Sequence variants of a minibinder against a Vibrio acyltransferase

The target is a putative acyl-CoA N-acyltransferase from Vibrio.

Target sequence: MDISPVEPTDFQDIVNLVAEVTRVDILPHFDEQGKTTFTASVIPDVEKTMTNDQYLCLKLTMDGEIVGYGAMRDKNYITHIFVSKKKQSKGLGKQLLEALLSSTDKDEVRLRSSVNATAFYEKFGFVATDSEQQVNGIRFVPMTCYR

Starting minibinder sequence: MFLFDFQPPNDPEGFRALALIFQLFLALEELEDSPSVREMRRKLREFQRRMRGRTPAETREEFIRFAEEEVLPFLRQ

Structure prediction before any mutation:
């Protein structure tokens, strides 16, 4: 198992990972508006993170397969964490999050948690900084890690 | 976690193609099996295989062409 920077040639393998995670872990929690909003935007946004210098992108690789993808903007804002359920050994999400947090020296790191993942992020020192919010059918909880 | 801070690209044709292809990819998992659904799954798998290992910039026109020539006609049936 290895964590390394994403390369532009990884794009299709990352799309495959995102599709798996979207179908299994994300869409079941959305109404139809949220599903449409998310599925229309997620791949163009992933492409942006891979081609824009403001982002640090990391991949998790197991047995030659990309099983995790994480992105952080401006060294202080985690925008993406996707981890395959098919290949999950315990702690893949933990390892990816820790690698993202270790990649920056900022005192505060922010993210927008899905409503079903807040307990996961709380284990790593994130606290909710506002109530649940919604934009275009996408529900989330803003969270910050103060360190 | 997933994206909430989306900013569309400067390339609306590329944006649309990526969105349509991804939405088709997800929809094919839910569609009832049929000869046309099986053929579309085969075409999508082959398309993805051809794009693998290439950059988004190298493949933009192929994504646009696949969306227009294969995805939209399938969805209009």
């Amino acid at each position: 198992m290895d964590i390394s920077p994403v390369e532009p040639t990884d794009f299709q393998d990352i799309v495959n990972l995102v599709a798996e995670v979207t179908r299994v872990d994300i869409l079941p929690h959305f109404d139809e508006q949220g599903k449409t909003t998310f599925t229309a935007s997620v791949i163009p946004d992933v492409e942006k993170t891979m081609t824009n210098d403001q982002y640090l992108c990391l991949k998790l690789t197991m047995d030659g397969e990309i099983v995790g993808y994480g992105a952080m903007r401006d060294k202080n804002y985690i925008t993406h964490i996707f981890v395959s359920k098919k290949k999950q050994s315990k702690g893949l999400g933990k390892q990816l999050l820790e690698a993202l947090l270790s990649s920056t020296d900022k005192d505060e790191v922010r993210l927008r948690s899905s409503v079903n993942a807040t307990a996961f992020y709380e284990k790593f020192g994130f606290v909710a900084t506002d109530s649940e919010q919604q934009v275009n059918g996408i529900r989330f909880v803003p969270m910050t890690c103060y360190r | 976690m997933f994206l909430f801070d989306f900013q569309p690209p400067n390339d609306p044709e590329g944006f649309r193609a990526l969105a349509l292809i991804f939405q088709l990819f997800l929809a094919l998992e839910e569609l009832e099996d049929s000869p046309s659904v099986r053929e579309m799954r085969r075409k999508l798998r082959e398309f993805q295989r051809r794009m693998r290992g290439r950059t988004p910039a190298e493949t933009r026109e192929e994504f646009i062409r696949f969306a227009e020539e294969e995805v939209l006609p399938f969805l209009r049936q």

Every structure and binding effect described here is inferred by computation rather than measured.

We begin in the binder's N-terminal loop with p.Leu3Val, which is predicted to be harmful. Leucine rests on target Thr79 and His80. Valine keeps those partners and also meets target Ile78, Ile81, Leu111 and Tyr121, so the contacts do not explain the setback. The starting sequence remains our working design.

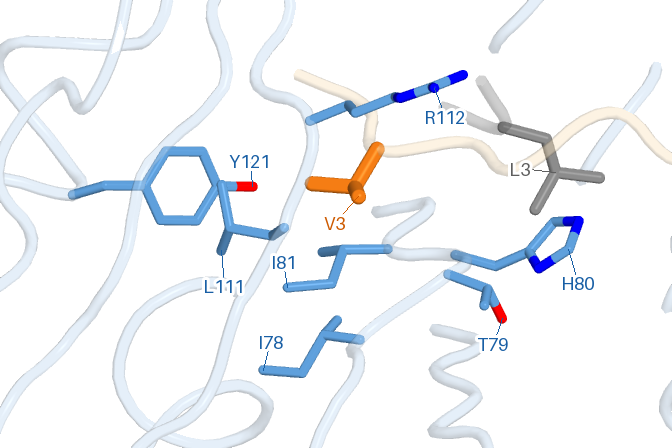
Here is p.Leu3Val near target Thr79, His80 and Ile81, with the old binder laid onto the new pose, the old side chain gray, the new one orange and target residues blue. These views use one predicted model apiece and draw its polar contacts as dashes; only those that persist from model to model count as bonds in the text.

Round two, p.Gly14Phe in the first helix, comes out ahead in the prediction. Glycine has no steady partner, whereas the new ring lies against target Glu47. Binder Asp5 also gains a hydrogen bond to target Tyr55, and binder Phe15 reaches target Lys48. Phenylalanine probably covers the nonpolar stem of the glutamate, and replacing flexible glycine may steady the helix. We carry it forward.

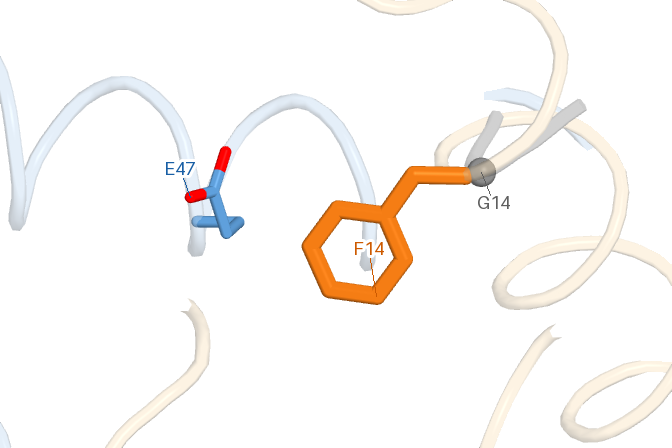
The substitution p.Gly14Phe is shown beside target Glu47.

One turn along that helix, p.Leu18Pro is predicted to be very harmful. Leucine sits among target Phe11, Ile43, Pro44 and Glu47, and proline retains only Ile43. New contacts at the binder's N-terminus do not compensate. Proline likely underfills this largely hydrophobic patch and, lacking a backbone amide hydrogen, strains the helix. Leu18 stays.

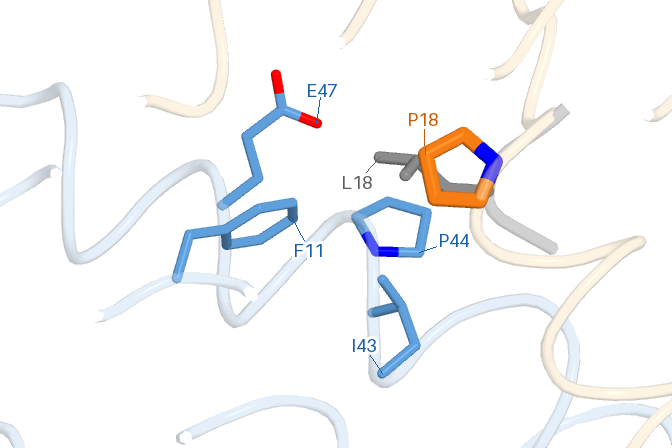
Target Phe11, Ile43, Pro44 and Glu47 are drawn around p.Leu18Pro.

Round four brings p.Arg54His, in the loop before the third helix, and it comes out far behind in the prediction. Arginine only grazes target Pro8, Thr9 and Phe11, yet with histidine the binder cannot be placed reliably on the target. Such faint contacts do not account for so large an effect. We keep arginine.

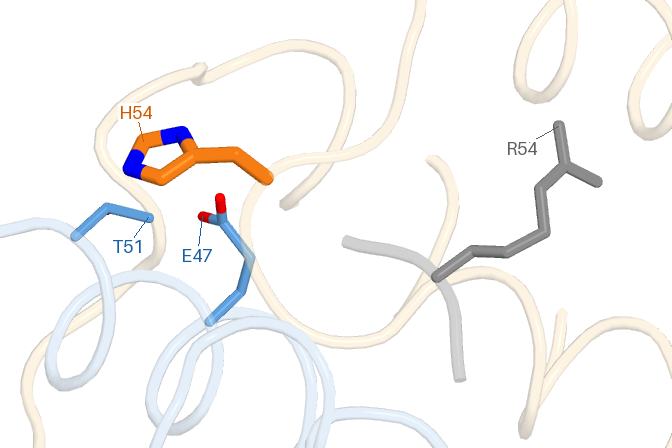
The p.Arg54His variant is laid onto the earlier design's pose, with target Glu47 and Thr51.

Next, p.Met1Lys and p.Arg54Thr together are predicted to be strongly harmful. At the binder's N-terminus, methionine's light contacts around target Ile81, Phe82 and Tyr121 give way to lysine lying against target Phe120. In the later loop, threonine still brushes target Pro8 and Thr9 but no longer Phe11. We cannot divide the blame, and neither substitution is kept.

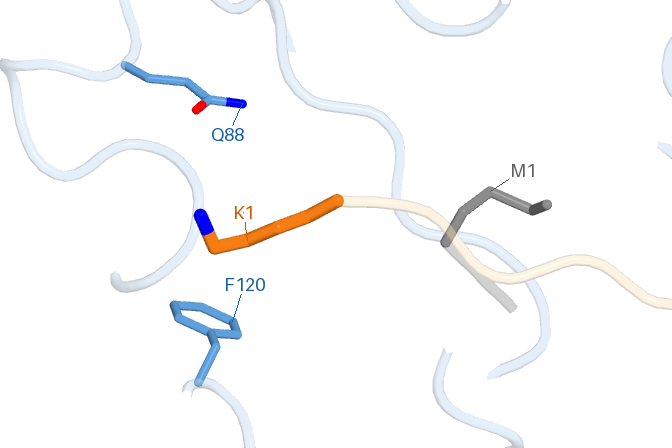
With the old binder laid onto the new pose, p.Met1Lys appears alongside target Gln88 and Phe120.

In round six, p.Pro56Phe at the start of the third helix comes out far behind in the prediction. Proline nestles against target Phe11 and Glu47, while the phenylalanine variant yields no trustworthy arrangement of the complex. Proline often suits the first turn of a helix, and a bulky ring may fit poorly this close to the target. The working design is unchanged.

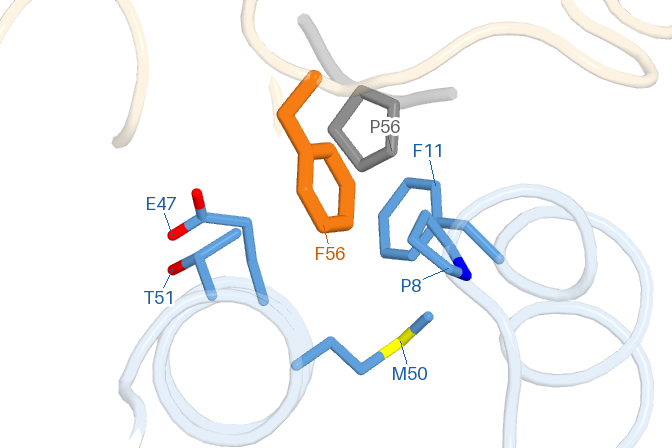
This view shows p.Pro56Phe with target Pro8, Phe11, Glu47, Met50 and Thr51.

Back in the first helix, the pairing of p.Leu18Phe and p.Gln23Met is predicted to be very harmful. The ring at binder position 18 picks up target Val15 but loses Ile43. Binder Gln23 forms a hydrogen bond to target Thr39, whereas methionine, lacking the amide, finds no lasting partner. The altered hydrophobic fit, the missing bond or both could be responsible. We set the pair aside.

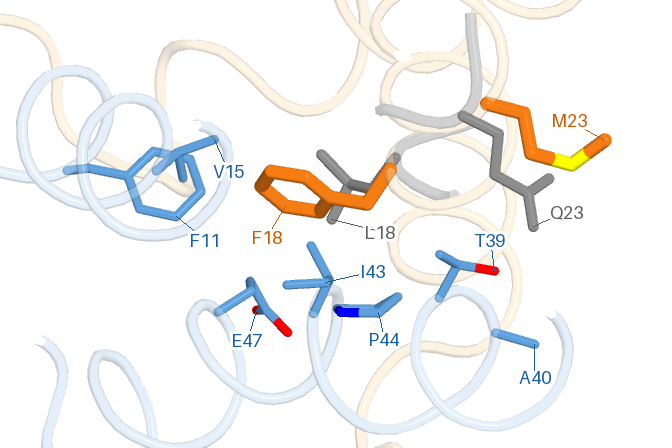
Both p.Leu18Phe and p.Gln23Met are shown, with target residues including Phe11, Val15, Thr39 and Ile43.

Round eight, p.Thr55Tyr, comes out far behind in the prediction. Threonine, in the loop just before the third helix, leans on target Pro8 and Thr9. With tyrosine, the binder's position becomes too uncertain to read contacts from. A small hydroxyl-bearing residue can cap a helix and tuck into a tight space, and tyrosine may do neither here. Thr55 stays.

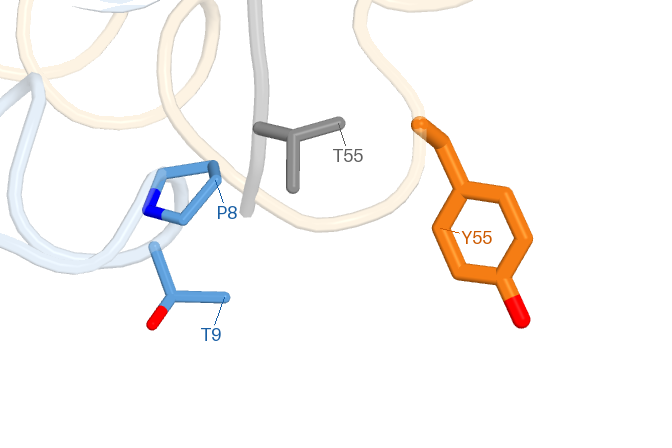
Target Pro8 and Thr9 accompany p.Thr55Tyr, with the variant laid onto the earlier design's pose.

Combining p.Leu18Gly with p.Arg54Leu is predicted to be harmful. Glycine reduces the first helix's broad contact at position 18 to a glancing one with target Ile43, and binder Gln23 loses its hydrogen bond to target Thr39. Leucine in the loop skims the same residues as arginine. The emptied hydrophobic patch seems the likelier cause, though this round does not isolate it. Neither substitution goes forward.

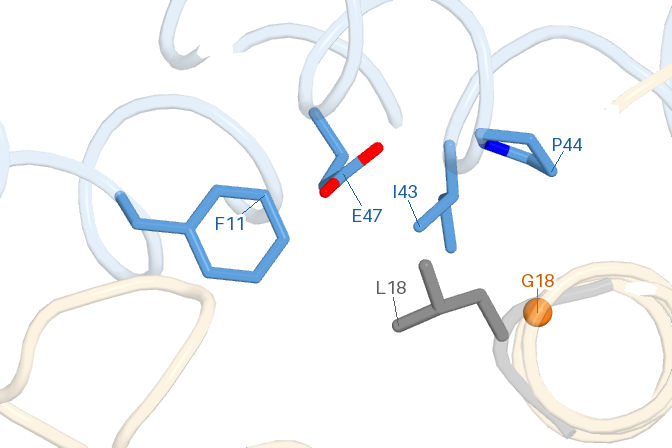
Here p.Leu18Gly is seen with target Phe11, Ile43, Pro44 and Glu47.

Round ten takes us to the third helix, where p.Phe63Arg is predicted to be helpful. Phenylalanine hardly reaches target Phe11 and Gln12. Arginine settles against Phe11 and hydrogen-bonds to Gln12, which binder Arg52 now contacts as well. A long nonpolar stem with a polar tip plausibly suits an aromatic ring next to an amide. Arg63 joins the working design.

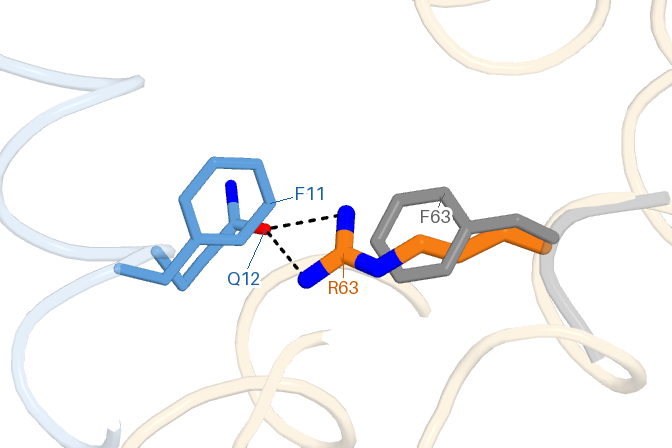
Target Phe11 and Gln12 are shown next to p.Phe63Arg.

With p.Pro8Val, in the binder's N-terminal loop, the prediction comes out about level. Proline just brushes target Lys48, and valine hydrogen-bonds to it through the backbone. Meanwhile binder Gln7 trades its backbone bond to that lysine for a side-chain one. This looks like a reshuffling with little net benefit, so we retain proline.

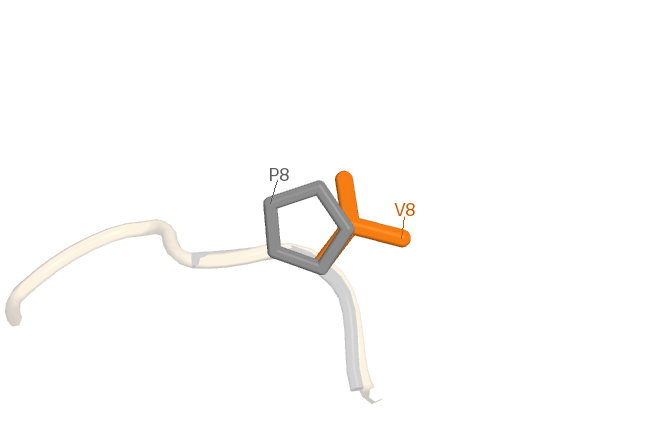
The substitution p.Pro8Val is shown with no target residue near enough to draw.

Round twelve makes p.Phe15Ala and p.Phe25Met in the first helix, and the pair comes out ahead in the prediction. Alanine keeps the contact with target Pro44 but gives up Lys48. Methionine lies on target Val15, where the old ring met Ala19. Binder Phe22 now reaches target Val18, and binder Leu26 shifts from target Leu27 to Ala19 and Thr22. Shedding bulk may let the helix seat better, although neither substitution can take the credit alone. Both are carried forward.

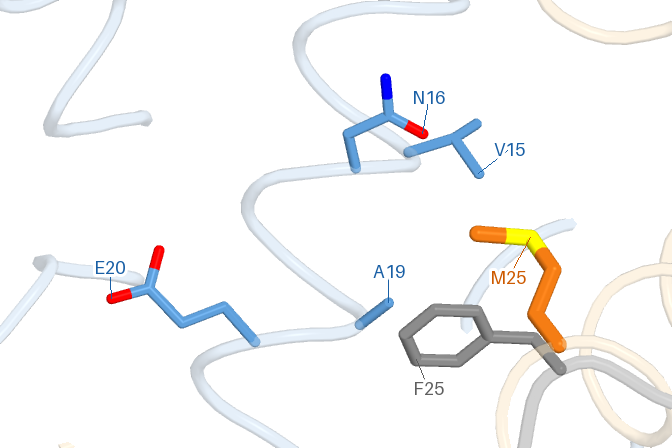
This close-up shows p.Phe25Met with target Val15, Asn16, Ala19 and Glu20.

On the same helix, p.Ala15Val with p.Glu29Tyr is predicted to be harmless but no improvement. Valine meets target Pro44 as alanine does, and tyrosine takes glutamate's place against target Arg23, suggesting some tolerance at both positions. Binder Gln23 loses its hydrogen bond to target Thr39, so that bond may be dispensable. The working design keeps Ala15 and Glu29.

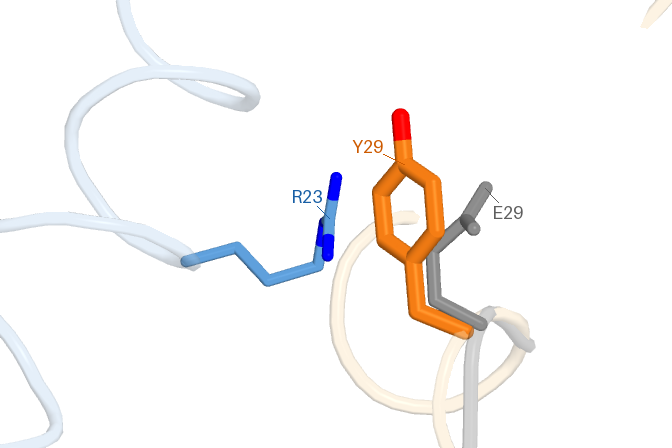
Target Arg23 is drawn beside p.Glu29Tyr.

Round fourteen returns to the loop before the third helix with p.Arg54Met, which comes out roughly even in the prediction. Methionine, like arginine, lightly touches target Pro8, Thr9 and Phe11. Positive charge therefore seems unnecessary here, and the contrast with histidine may reflect a preference for a long, flexible side chain. Arg54 remains.

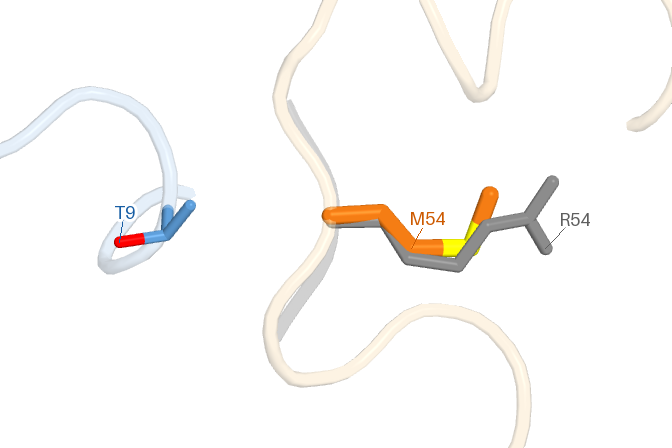
Here p.Arg54Met appears with target Thr9.

Together, p.Phe4Met in the N-terminal loop and p.Pro56Leu in the third helix are predicted to be very harmful. Binder position 4 exchanges its contact with target Ser41 for a hydrogen bond between its backbone and that of target Thr79. Leucine loses target Pro8 but adds Ile43, Pro44 and a backbone hydrogen bond to Glu47. Meanwhile binder Phe14, Ala15 and Leu18 lose target Glu47, Pro44 and Phe11, respectively. The new contacts may come at the first helix's expense, though either substitution could be responsible. We keep neither.

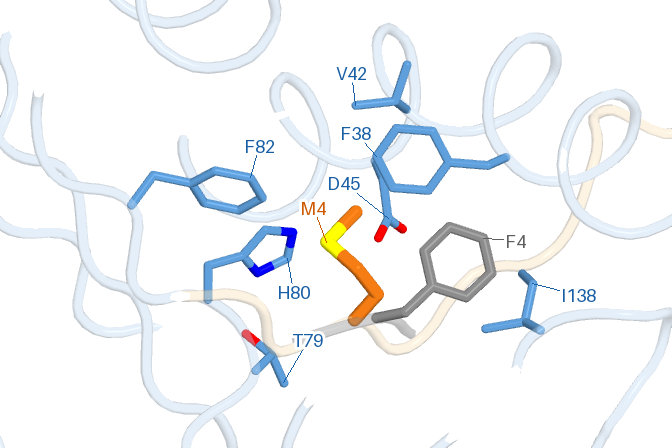
The substitution p.Phe4Met is shown among target residues including Phe38, Thr79, His80 and Phe82.

In round sixteen, p.Leu26Val in the first helix is predicted to be harmless, with no clear gain. Leucine rests on target Ala19, Thr22 and Thr39, while the shorter valine only skims Thr22 and Leu27. New contacts from the binder's N-terminal loop to target Lys48, Thr79 and Ile81 may offset the looser fit. Leu26 stays.

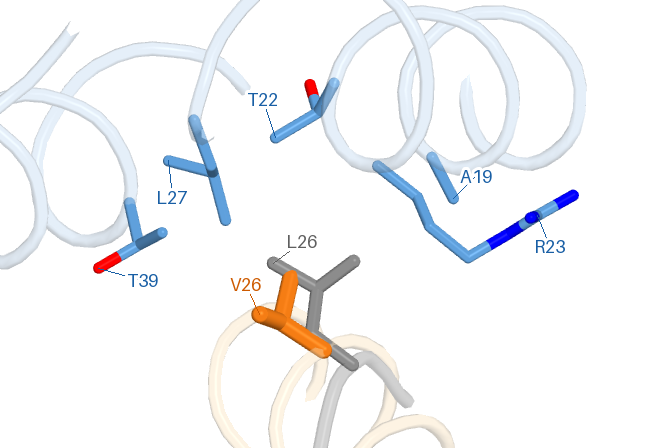
Target Ala19, Thr22, Arg23, Leu27 and Thr39 are drawn around p.Leu26Val.

The best design overall is therefore the one from round twelve, carrying p.Gly14Phe, p.Phe15Ala, p.Phe25Met and p.Phe63Arg. It comes out far ahead of the start in the prediction, and its interface is modelled with confidence.

Final minibinder sequence: MFLFDFQPPNDPEFARALALIFQLMLALEELEDSPSVREMRRKLREFQRRMRGRTPAETREERIRFAEEEVLPFLRQ

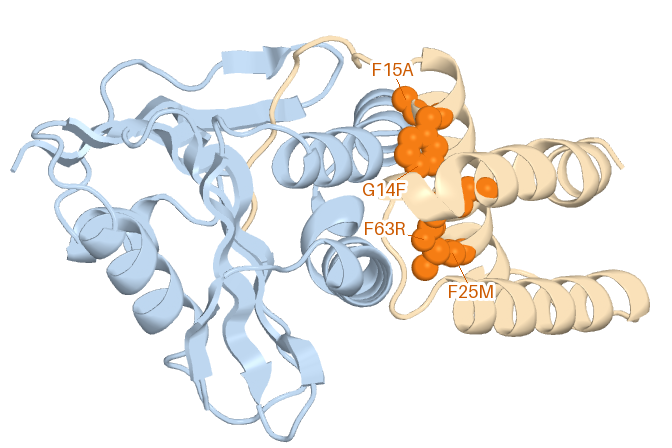
The whole final complex is shown with the target pale blue, the binder pale orange and the side chains that differ from the start as orange spheres.

So what does this target want from a binder? The predictions favor an intact first helix with a fitted hydrophobic face. Binder Leu18 sits among target Phe11, Ile43 and Pro44, and binder Phe14 covers target Glu47. Binder Phe22, never varied here, spans a patch including target Val18, Val42 and Ile43. Alanine at binder position 15 and methionine at 25 are jointly preferred to phenylalanines, while positions 26 and 29 appear more forgiving.

Around the target stretch from Pro8 to Asp13, the predictions favor compact binder residues, Thr55 and Pro56, along with Arg63, which offers both packing and a hydrogen bond. Modelled salt bridges, also untested by substitution, join binder Arg52 to target Asp13 and binder Asp5 to target Arg73.

In the binder, the predictions argue against proline at 18, histidine at 54 and aromatic bulk at 55 or 56. Glycine or phenylalanine at 18 and leucine at 56 are suspect too, though seen only alongside other substitutions. Extra contacts alone are a poor guide, and they seem most useful when the first helix stays well seated.